Biochemist: The target is a type II toxin-antitoxin system RelE/ParE family toxin from Bacteroidota: MANSTSFTSTLSSRAQKEITQAWGWYEERQQGLGDRFVKEIIARIHKIEQSPDRHPTRYRYYKETPVPVFPFLIIYRINKRKRTVRIVSIFHTSLNPRKKY

The starting binder is a nanobody: EVQLLESGGGLVQPGGSLRLSCAASGRTLIIKSMAWFRQAPGKERELVSEIKIGGKTNYADSVKGRFTISRDNSKNTLYLQMNSLKPEDTAVYYCNARVFRPSGDANYWGQGTLVTVSS

Here is the predicted structure of the unmutated complex.
Amino acid sequence: MANSTSFTSTLSSRAQKEITQAWGWYEERQQGLGDRFVKEIIARIHKIEQSPDRHPTRYRYYKETPVPVFPFLIIYRINKRKRTVRIVSIFHTSLNPRKKY
Amino acid sequence: EVQLLESGGGLVQPGGSLRLSCAASGRTLIIKSMAWFRQAPGKERELVSEIKIGGKTNYADSVKGRFTISRDNSKNTLYLQMNSLKPEDTAVYYCNARVFRPSGDANYWGQGTLVTVSS
């Protein structure tokens, strides 16, 4: 049964493309590394769904959290009324921060 | 929970074409691979074609050059264009998705769509 107190999440088109591109880049370096990258993202998203509003809302409902092991941030928005999380971007930390949103 | 919804099966004459579709839905859905399998009466289920997250495809020898697998990542929808159909292509066609999970992959199956190739 679905947890009625947890949030549900969706991935934006941008986030899906970013994941696929990074997956491919990591797989070219080492077989299985892209798979590990994606699994770390999913695990972090599941944690977000369990406690999405632990931290104060900062800027226009955007929040961010690092992906373990990999140099990426998960950028997301919370809709508390609808109990949803929108994953906006899987953002590489070496890119221009102004492109996060 | 992932749901797979197939469509596009039917009755077609030899030499004809059909296009199968499979829509995948679910929360936090990142698909590692999607595939078409088929099972004819009295036979084992067999792989027809597979497409992986990076776009690499595989085909059973019996369908190479006649079938084309493709995927629309923005819609999480899998397609199988089947051309030059033969009576031996008659089977129930199943959609399969292997989905990333934190501790391992999970496989999901559709309920199948019947393709009958007969004069």

Structural biologist: All structures and binding effects here are predicted rather than measured, and could be mistaken.

Biochemist: Does a binder with phenylalanine in place of both Leu29 and Ile30, and leucine in place of Pro102, numbered sequentially, associate more weakly or more strongly?

Structural biologist: More weakly, by prediction, so the starting design remains the incumbent. In CDR1, Phe29 gains packing against target Leu11, but Phe30 loses Ile30's contacts with target Leu11 and Ile19. In CDR3, Leu102 gives up target His46. Binder Thr28 also loses hydrogen bonds, suggesting that the bulky rings displace CDR1.

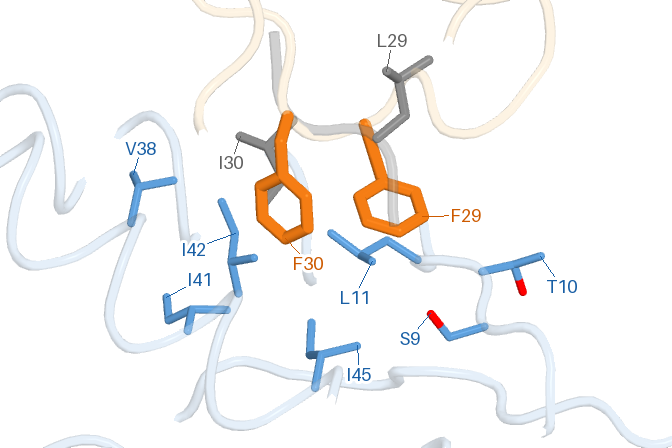
Phenylalanine in place of Leu29 and Ile30, with old side chains gray, new ones orange, and target residues including Leu11, Val38 and Ile42 blue. Throughout, dashed lines are the polar contacts of just the one model drawn; the text counts only contacts that most of the models share.

Biochemist: What's the binding outcome of aspartate in place of Gly54 and threonine in place of Arg101?

Structural biologist: No meaningful shift is predicted, and the incumbent stays. Asp54 in CDR2 rests against target Trp23, which glycine only grazes, while position 101 remains peripheral. Lost contacts, including binder Phe100's with target Lys39, may offset that gain.

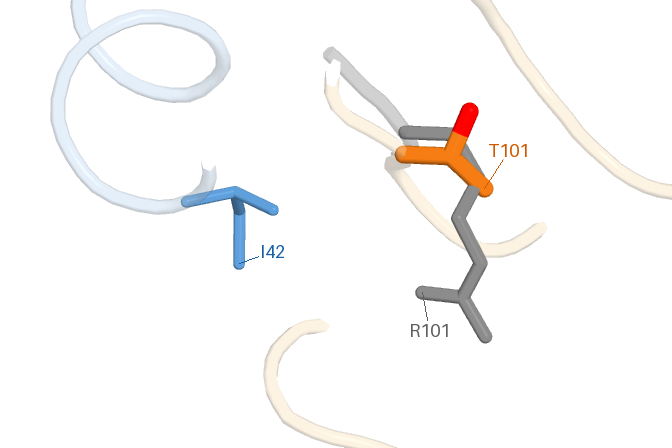
Threonine in place of Arg101, shown with target Ile42.

Biochemist: I only have budget for designs that improve binding. Does histidine in place of Arg27, with isoleucine in place of Asp105, qualify?

Structural biologist: It doesn't; predicted binding is flat, so neither is kept. His27 picks up packing against target Thr8, but uncharged Ile105 cannot maintain Asp105's salt bridge to target Lys39. The effects may cancel, or both may be small.

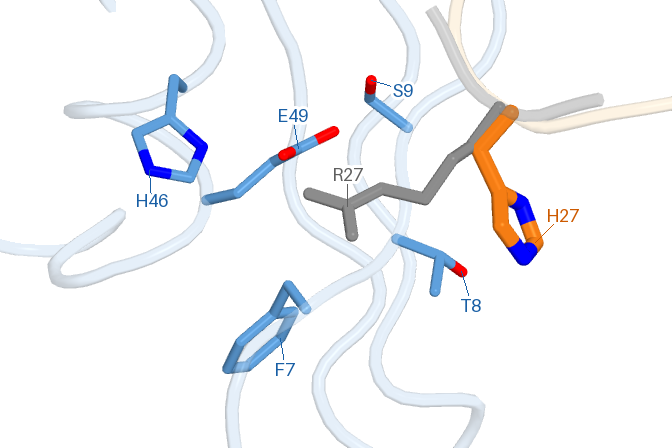
Histidine in place of Arg27, with target Thr8, Ser9 and Glu49.

Biochemist: Do valine in place of Ile30 and lysine in place of Arg98 make the association less stable?

Structural biologist: No, the modelled association becomes more stable, and this is the new incumbent. Val30, one carbon smaller, releases target Leu11 but keeps the hydrophobic patch of Ile19, Val38 and Ile42. Neither side chain at 98 makes lasting contact. Binder Leu29 now meets target Ser9, while binder Thr28 loses its backbone hydrogen bond there. CDR1 may settle more comfortably, though the contacts don't clearly explain the gain.

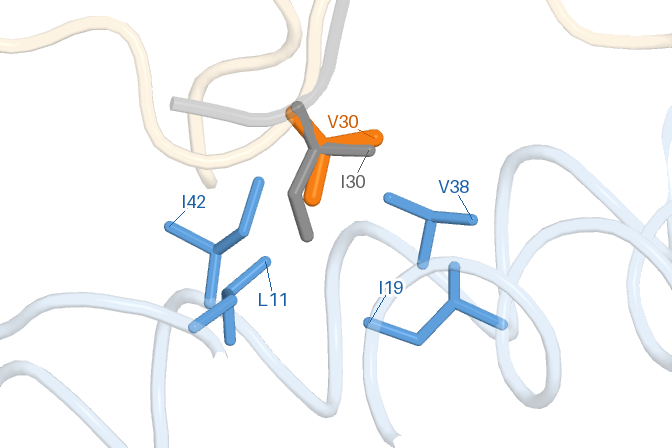
Valine in place of Ile30, with target Leu11, Ile19, Val38 and Ile42.

Biochemist: Do tryptophan in place of Phe100 and isoleucine in place of Pro102 weaken or strengthen the association?

Structural biologist: They weaken it greatly in the prediction. Trp100 covers the same target residues as phenylalanine, Asp35, Val38 and Lys39, but Ile102 loses target Ile42. The binder moves, breaking the salt bridges from its Lys32 and Asp105 to target Asp35 and Lys39. The extra bulk may fit poorly against this helix.

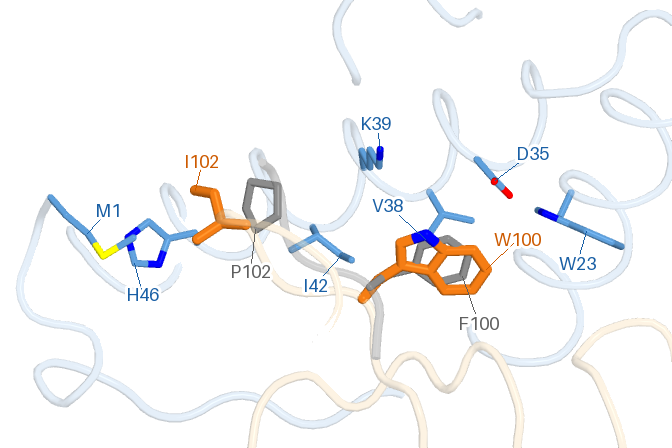
Tryptophan in place of Phe100 and isoleucine in place of Pro102, with target Asp35, Lys39, Ile42 and His46.

Biochemist: What happens to binding with tyrosine in place of Ile53 and proline in place of Asp105?

Structural biologist: A large predicted reduction. Tyr53 adds target Thr20 to the existing contact with target Trp23, but Pro105 forfeits the salt bridge to target Lys39, and the binder sits differently. Proline's constrained backbone could distort CDR3, or the larger ring could push CDR2 aside.

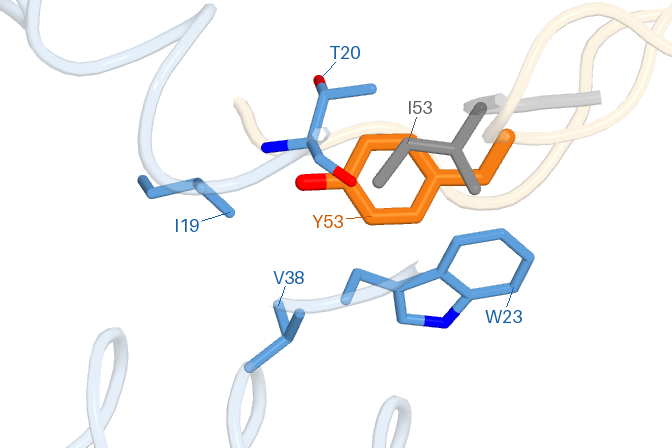
Tyrosine in place of Ile53, with target Thr20 and Trp23.

Biochemist: Does leucine in place of Ile53, with arginine in place of Phe100, qualify for my budget?

Structural biologist: It doesn't; expected binding falls sharply. No reliable arrangement of the complex emerges, so there are no new contacts to read. In the incumbent, Ile53 lies against target Trp23 and Phe100 covers target Val38 and Lys39. Arginine would plausibly bring an unwelcome positive charge to that spot.

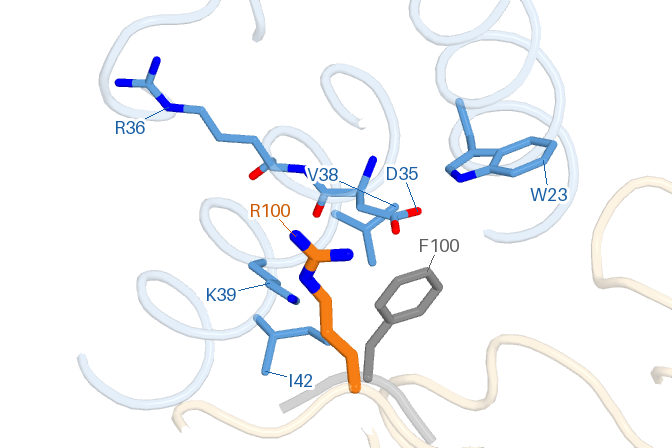
Arginine in place of Phe100, overlaid on the incumbent's pose, with target Asp35, Val38 and Lys39.

Biochemist: Is the association less stable with tyrosine in place of Leu29, methionine in place of Phe100 and serine in place of Gly104?

Structural biologist: Yes, it is predicted to be far less stable. Tyr29 trades target Ser9 for Ile42, and Ser104 loses glycine's faint contact with target Lys39. Met100 keeps phenylalanine's partners, although a flexible chain may cover them less well than a flat ring.

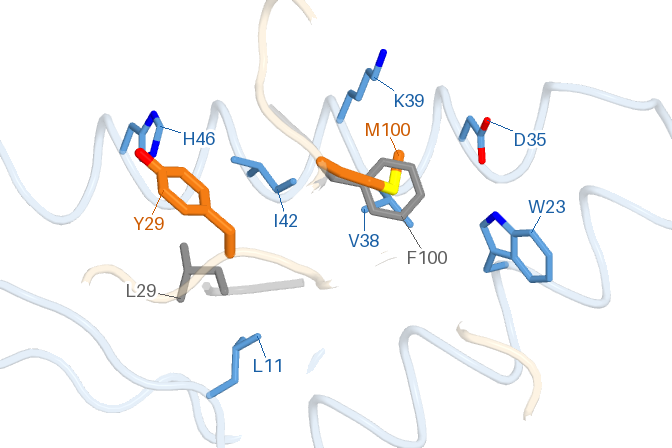
Methionine in place of Phe100 and tyrosine in place of Leu29, with target Asp35, Val38, Lys39 and Ile42.

Biochemist: Do leucine in place of Ile53 and tyrosine in place of Phe100 weaken or strengthen the association?

Structural biologist: They strengthen it in the model, and both join the incumbent. Tyr100 preserves the ring's packing, reaches target Ile42 and hydrogen-bonds to target Asp35, presumably through its hydroxyl. Leu53 touches target Thr20 as well as Trp23, and binder Leu29 gains target Thr10. Together these seem to outweigh losses that include binder Asp105's salt bridge.

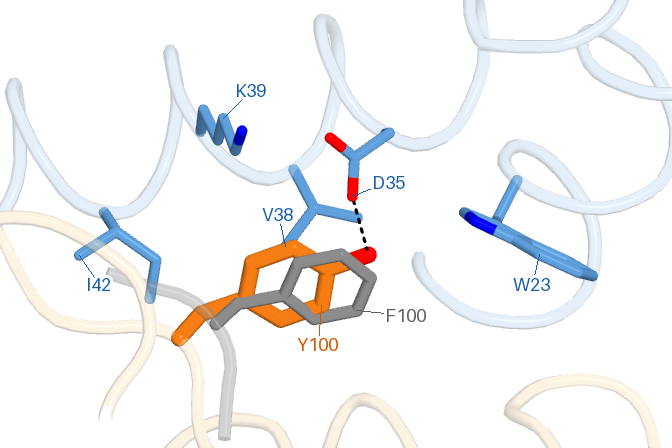
Tyrosine in place of Phe100, with target Asp35, Val38, Lys39 and Ile42.

Biochemist: What's the outcome of lysine in place of Arg27 and alanine in place of Tyr100?

Structural biologist: A steep reduction in computed binding. Lys27 preserves arginine's salt bridge to target Glu49. Ala100 retains only target Ile42, losing the hydrogen bond and the packing along target Asp35, Val38 and Lys39, so the missing ring is the likelier cause.

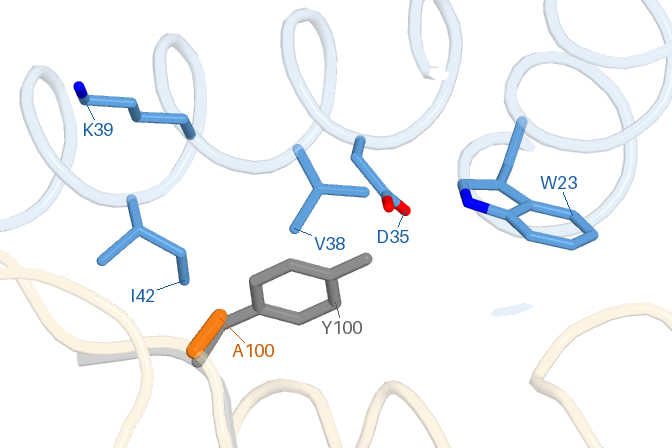
Alanine in place of Tyr100, with target Asp35, Val38, Lys39 and Ile42.

Biochemist: Would tryptophan in place of Leu29, tyrosine in place of Lys32 and serine in place of Gly54 earn a share of my budget?

Structural biologist: No; predicted binding drops heavily, and the binder cannot be placed with confidence. The incumbent's Leu29 nestles between the target's strand, at Ser9 to Leu11, and its helix, at Ile42 and Ile45, where tryptophan may be too large. Tyr32 also removes the charge that pairs with target Asp35. Gly54 has little contact to lose.

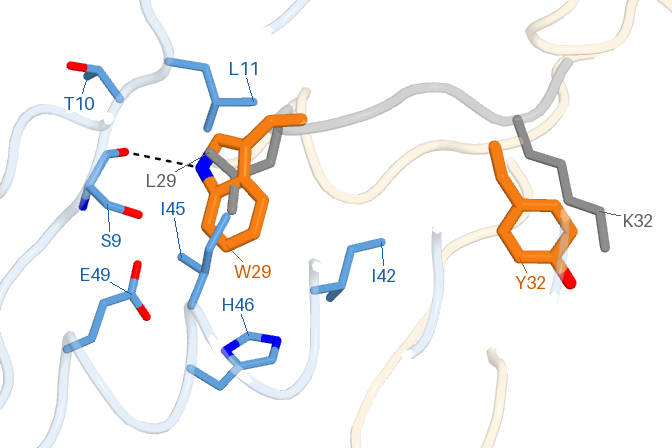
Tryptophan in place of Leu29 and tyrosine in place of Lys32, with target Leu11, Ile42 and Ile45.

Biochemist: Do glycine in place of Val30, tryptophan in place of Tyr100 and valine in place of Pro102 destabilize the association?

Structural biologist: Yes, severely, according to the prediction, which leaves the binder's position uncertain. Glycine removes the side chain covering target Ile19, Val38 and Ile42, while both CDR3 substitutions alter residues lying along the target helix. Disturbing both loops may leave too little to anchor the binder.

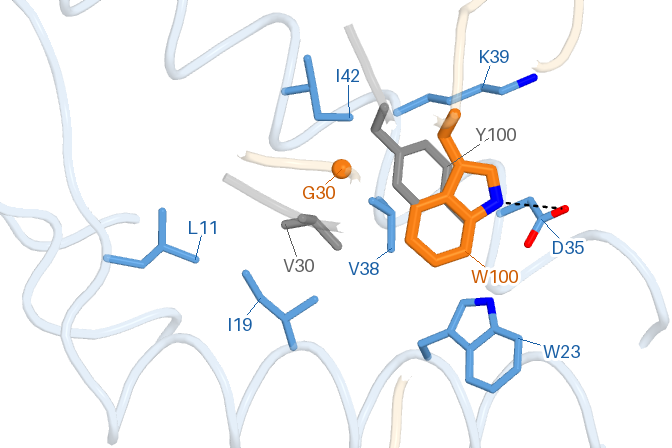
Tryptophan in place of Tyr100 and glycine in place of Val30, with target Ile19, Asp35, Val38 and Ile42.

Biochemist: Is the association weaker or stronger with isoleucine in place of Thr28, methionine in place of Leu53 and valine in place of Ala106?

Structural biologist: Stronger, as modelled, and all three carry forward into the incumbent. Met53 keeps target Trp23 but lets go of Thr20, and positions 28 and 106 have no persistent target contact before or after. The contacts don't account for this improvement.

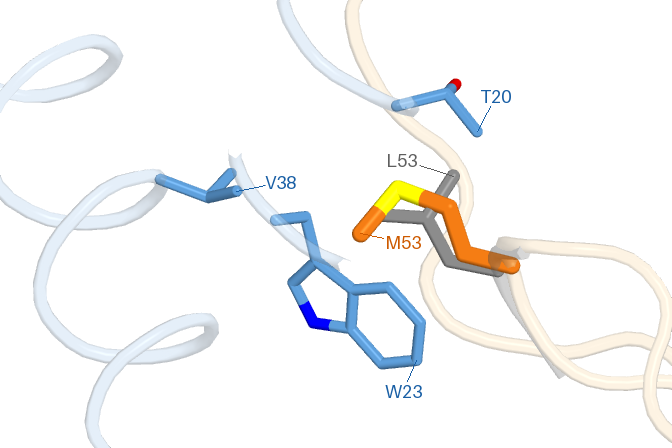
Methionine in place of Leu53, with target Thr20, Trp23 and Val38.

Biochemist: How does binding fare with glycine in place of Leu29, phenylalanine in place of Tyr100 and methionine in place of Arg101?

Structural biologist: A large reduction is expected. Gly29 surrenders leucine's packing across strand and helix, merely brushing target Leu11. Phe100 loses the hydrogen bond to target Asp35 and the contact with target Ile42. Position 101 stays marginal, so the other two substitutions probably matter more.

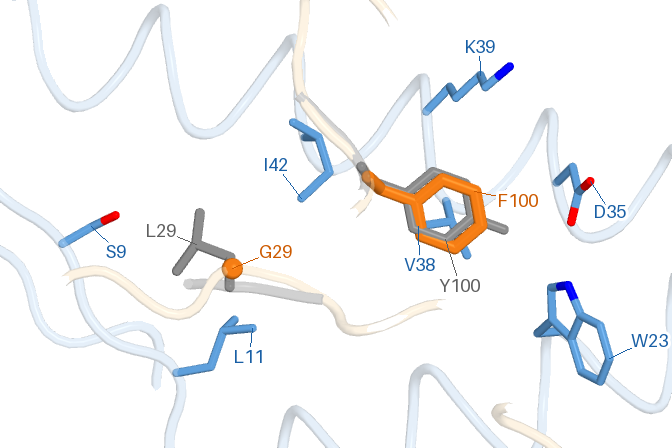
Phenylalanine in place of Tyr100 and glycine in place of Leu29, with target Leu11, Asp35 and Ile42.

Biochemist: Does a design with phenylalanine in place of both Leu29 and Lys32, plus isoleucine in place of Tyr100, qualify for funding?

Structural biologist: It doesn't; computed binding goes far down, with no dependable placement. The incumbent holds target Asp35 through Lys32's salt bridge and Tyr100's hydrogen bond. Neither replacement side chain can do that, which could leave the carboxylate unpartnered among greasy groups. Phe29 may also crowd leucine's niche.

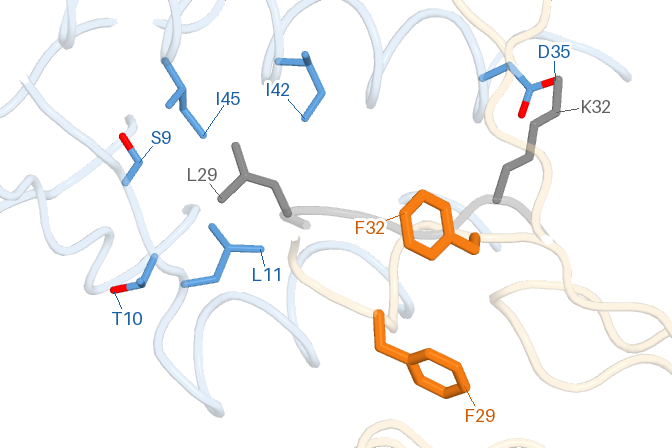
Phenylalanine in place of Leu29 and Lys32, overlaid on the incumbent's pose, with target Leu11, Asp35 and Ile42.

Biochemist: Do tyrosine in place of Leu29, histidine in place of Tyr100 and aspartate in place of Pro102 make the complex less stable?

Structural biologist: Yes, predicted stability is much lower, and the geometry is too uncertain to interpret. Judging from the incumbent, aspartate would put a charge where proline meets target Ile42 and His46, histidine may fall short of target Asp35, and Tyr29 may be too bulky.

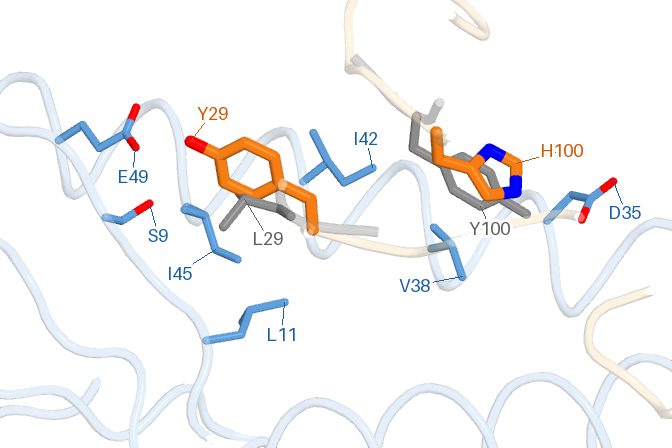
Tyrosine in place of Leu29 and histidine in place of Tyr100, with target Leu11, Asp35 and Ile42.

Biochemist: Do phenylalanine in place of Met53 and tryptophan in place of Tyr100 weaken or strengthen binding?

Structural biologist: They are predicted to weaken it greatly. Trp100 keeps tyrosine's partners, even the hydrogen bond, and Phe53 spreads from target Trp23 onto Thr20, Gln21 and Gly24. However, the binder repositions, and its Leu29 loses target Ser9, Thr10 and Ile45. The larger rings may gain local contact at CDR1's expense.

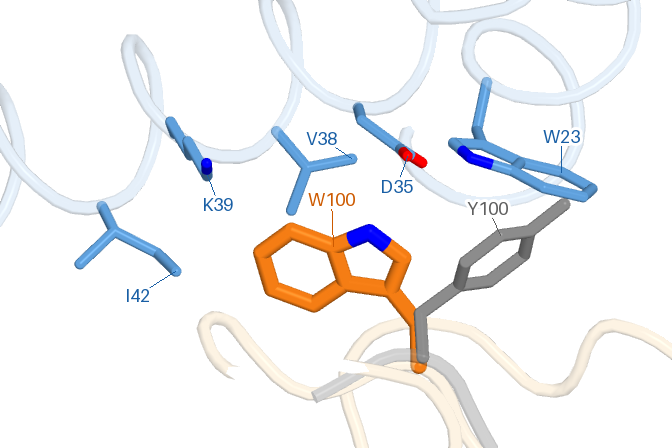
Tryptophan in place of Tyr100, with the incumbent overlaid on the new pose beside target Trp23, Asp35 and Val38.

Biochemist: What's the binding outcome of aspartate in place of Leu29 and arginine in place of Gly54?

Structural biologist: A predicted reduction. Unlike glycine, Arg54 lies firmly against target Thr20, Trp23 and Gly24, and forms a salt bridge with target Glu28. Asp29 hydrogen-bonds to target His46 but retains only Ile42 of leucine's packing partners. Binder Tyr100 loses target Ile42 while gaining a hydrogen bond to target Trp23. The new contacts apparently cannot repay the lost hydrophobic packing.

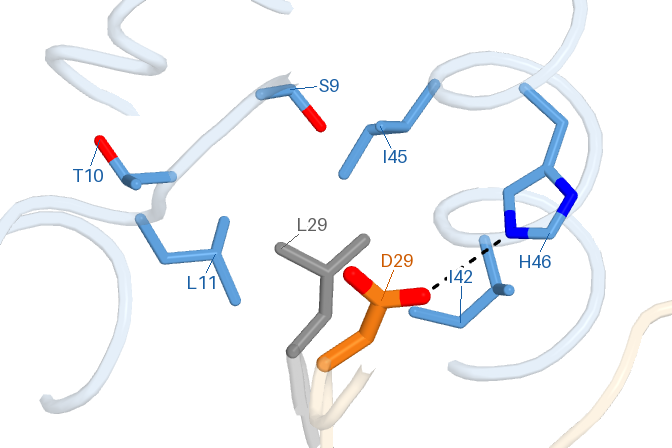
Aspartate in place of Leu29, with target Leu11, Ile42, Ile45 and His46.

Biochemist: Which design is best overall?

Structural biologist: The incumbent carrying Ile28, Val30, Met53, Lys98, Tyr100 and Val106. It has a confidently modelled interface and is predicted to bind far better than the starting design. Its sequence is: EVQLLESGGGLVQPGGSLRLSCAASGRILVIKSMAWFRQAPGKERELVSEIKMGGKTNYADSVKGRFTISRDNSKNTLYLQMNSLKPEDTAVYYCNAKVYRPSGDVNYWGQGTLVTVSS

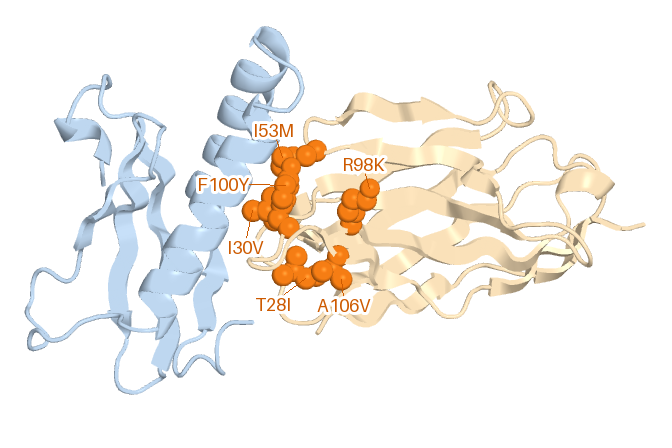
The whole final complex, with the target pale blue, the binder pale orange and side chains that differ from the start as orange spheres.

Biochemist: So what does this target want from a binder?

Structural biologist: The predictions favor modest aliphatic side chains in CDR1: Leu29 between the target's strand and helix, and Val30 on target Ile19, Val38 and Ile42. In CDR3 they favor Tyr100, which combines ring packing with a hydrogen bond to target Asp35, and Pro102 against target Ile42 and His46. A flexible hydrophobic residue such as Met53 suits target Trp23, while the binder's positive Arg27 and Lys32 pair with target Glu49 and Asp35, respectively.

They disfavor designs with aromatics, glycine or aspartate at binder position 29, aromatics at 32 or 53, replacements for Pro102, or tryptophan, histidine or nonaromatic residues at 100. Because the substitutions always come in groups, each preference is an inference. Overall, the predictions favor keeping CDR1 and CDR3 seated together over adding bulk for extra contacts.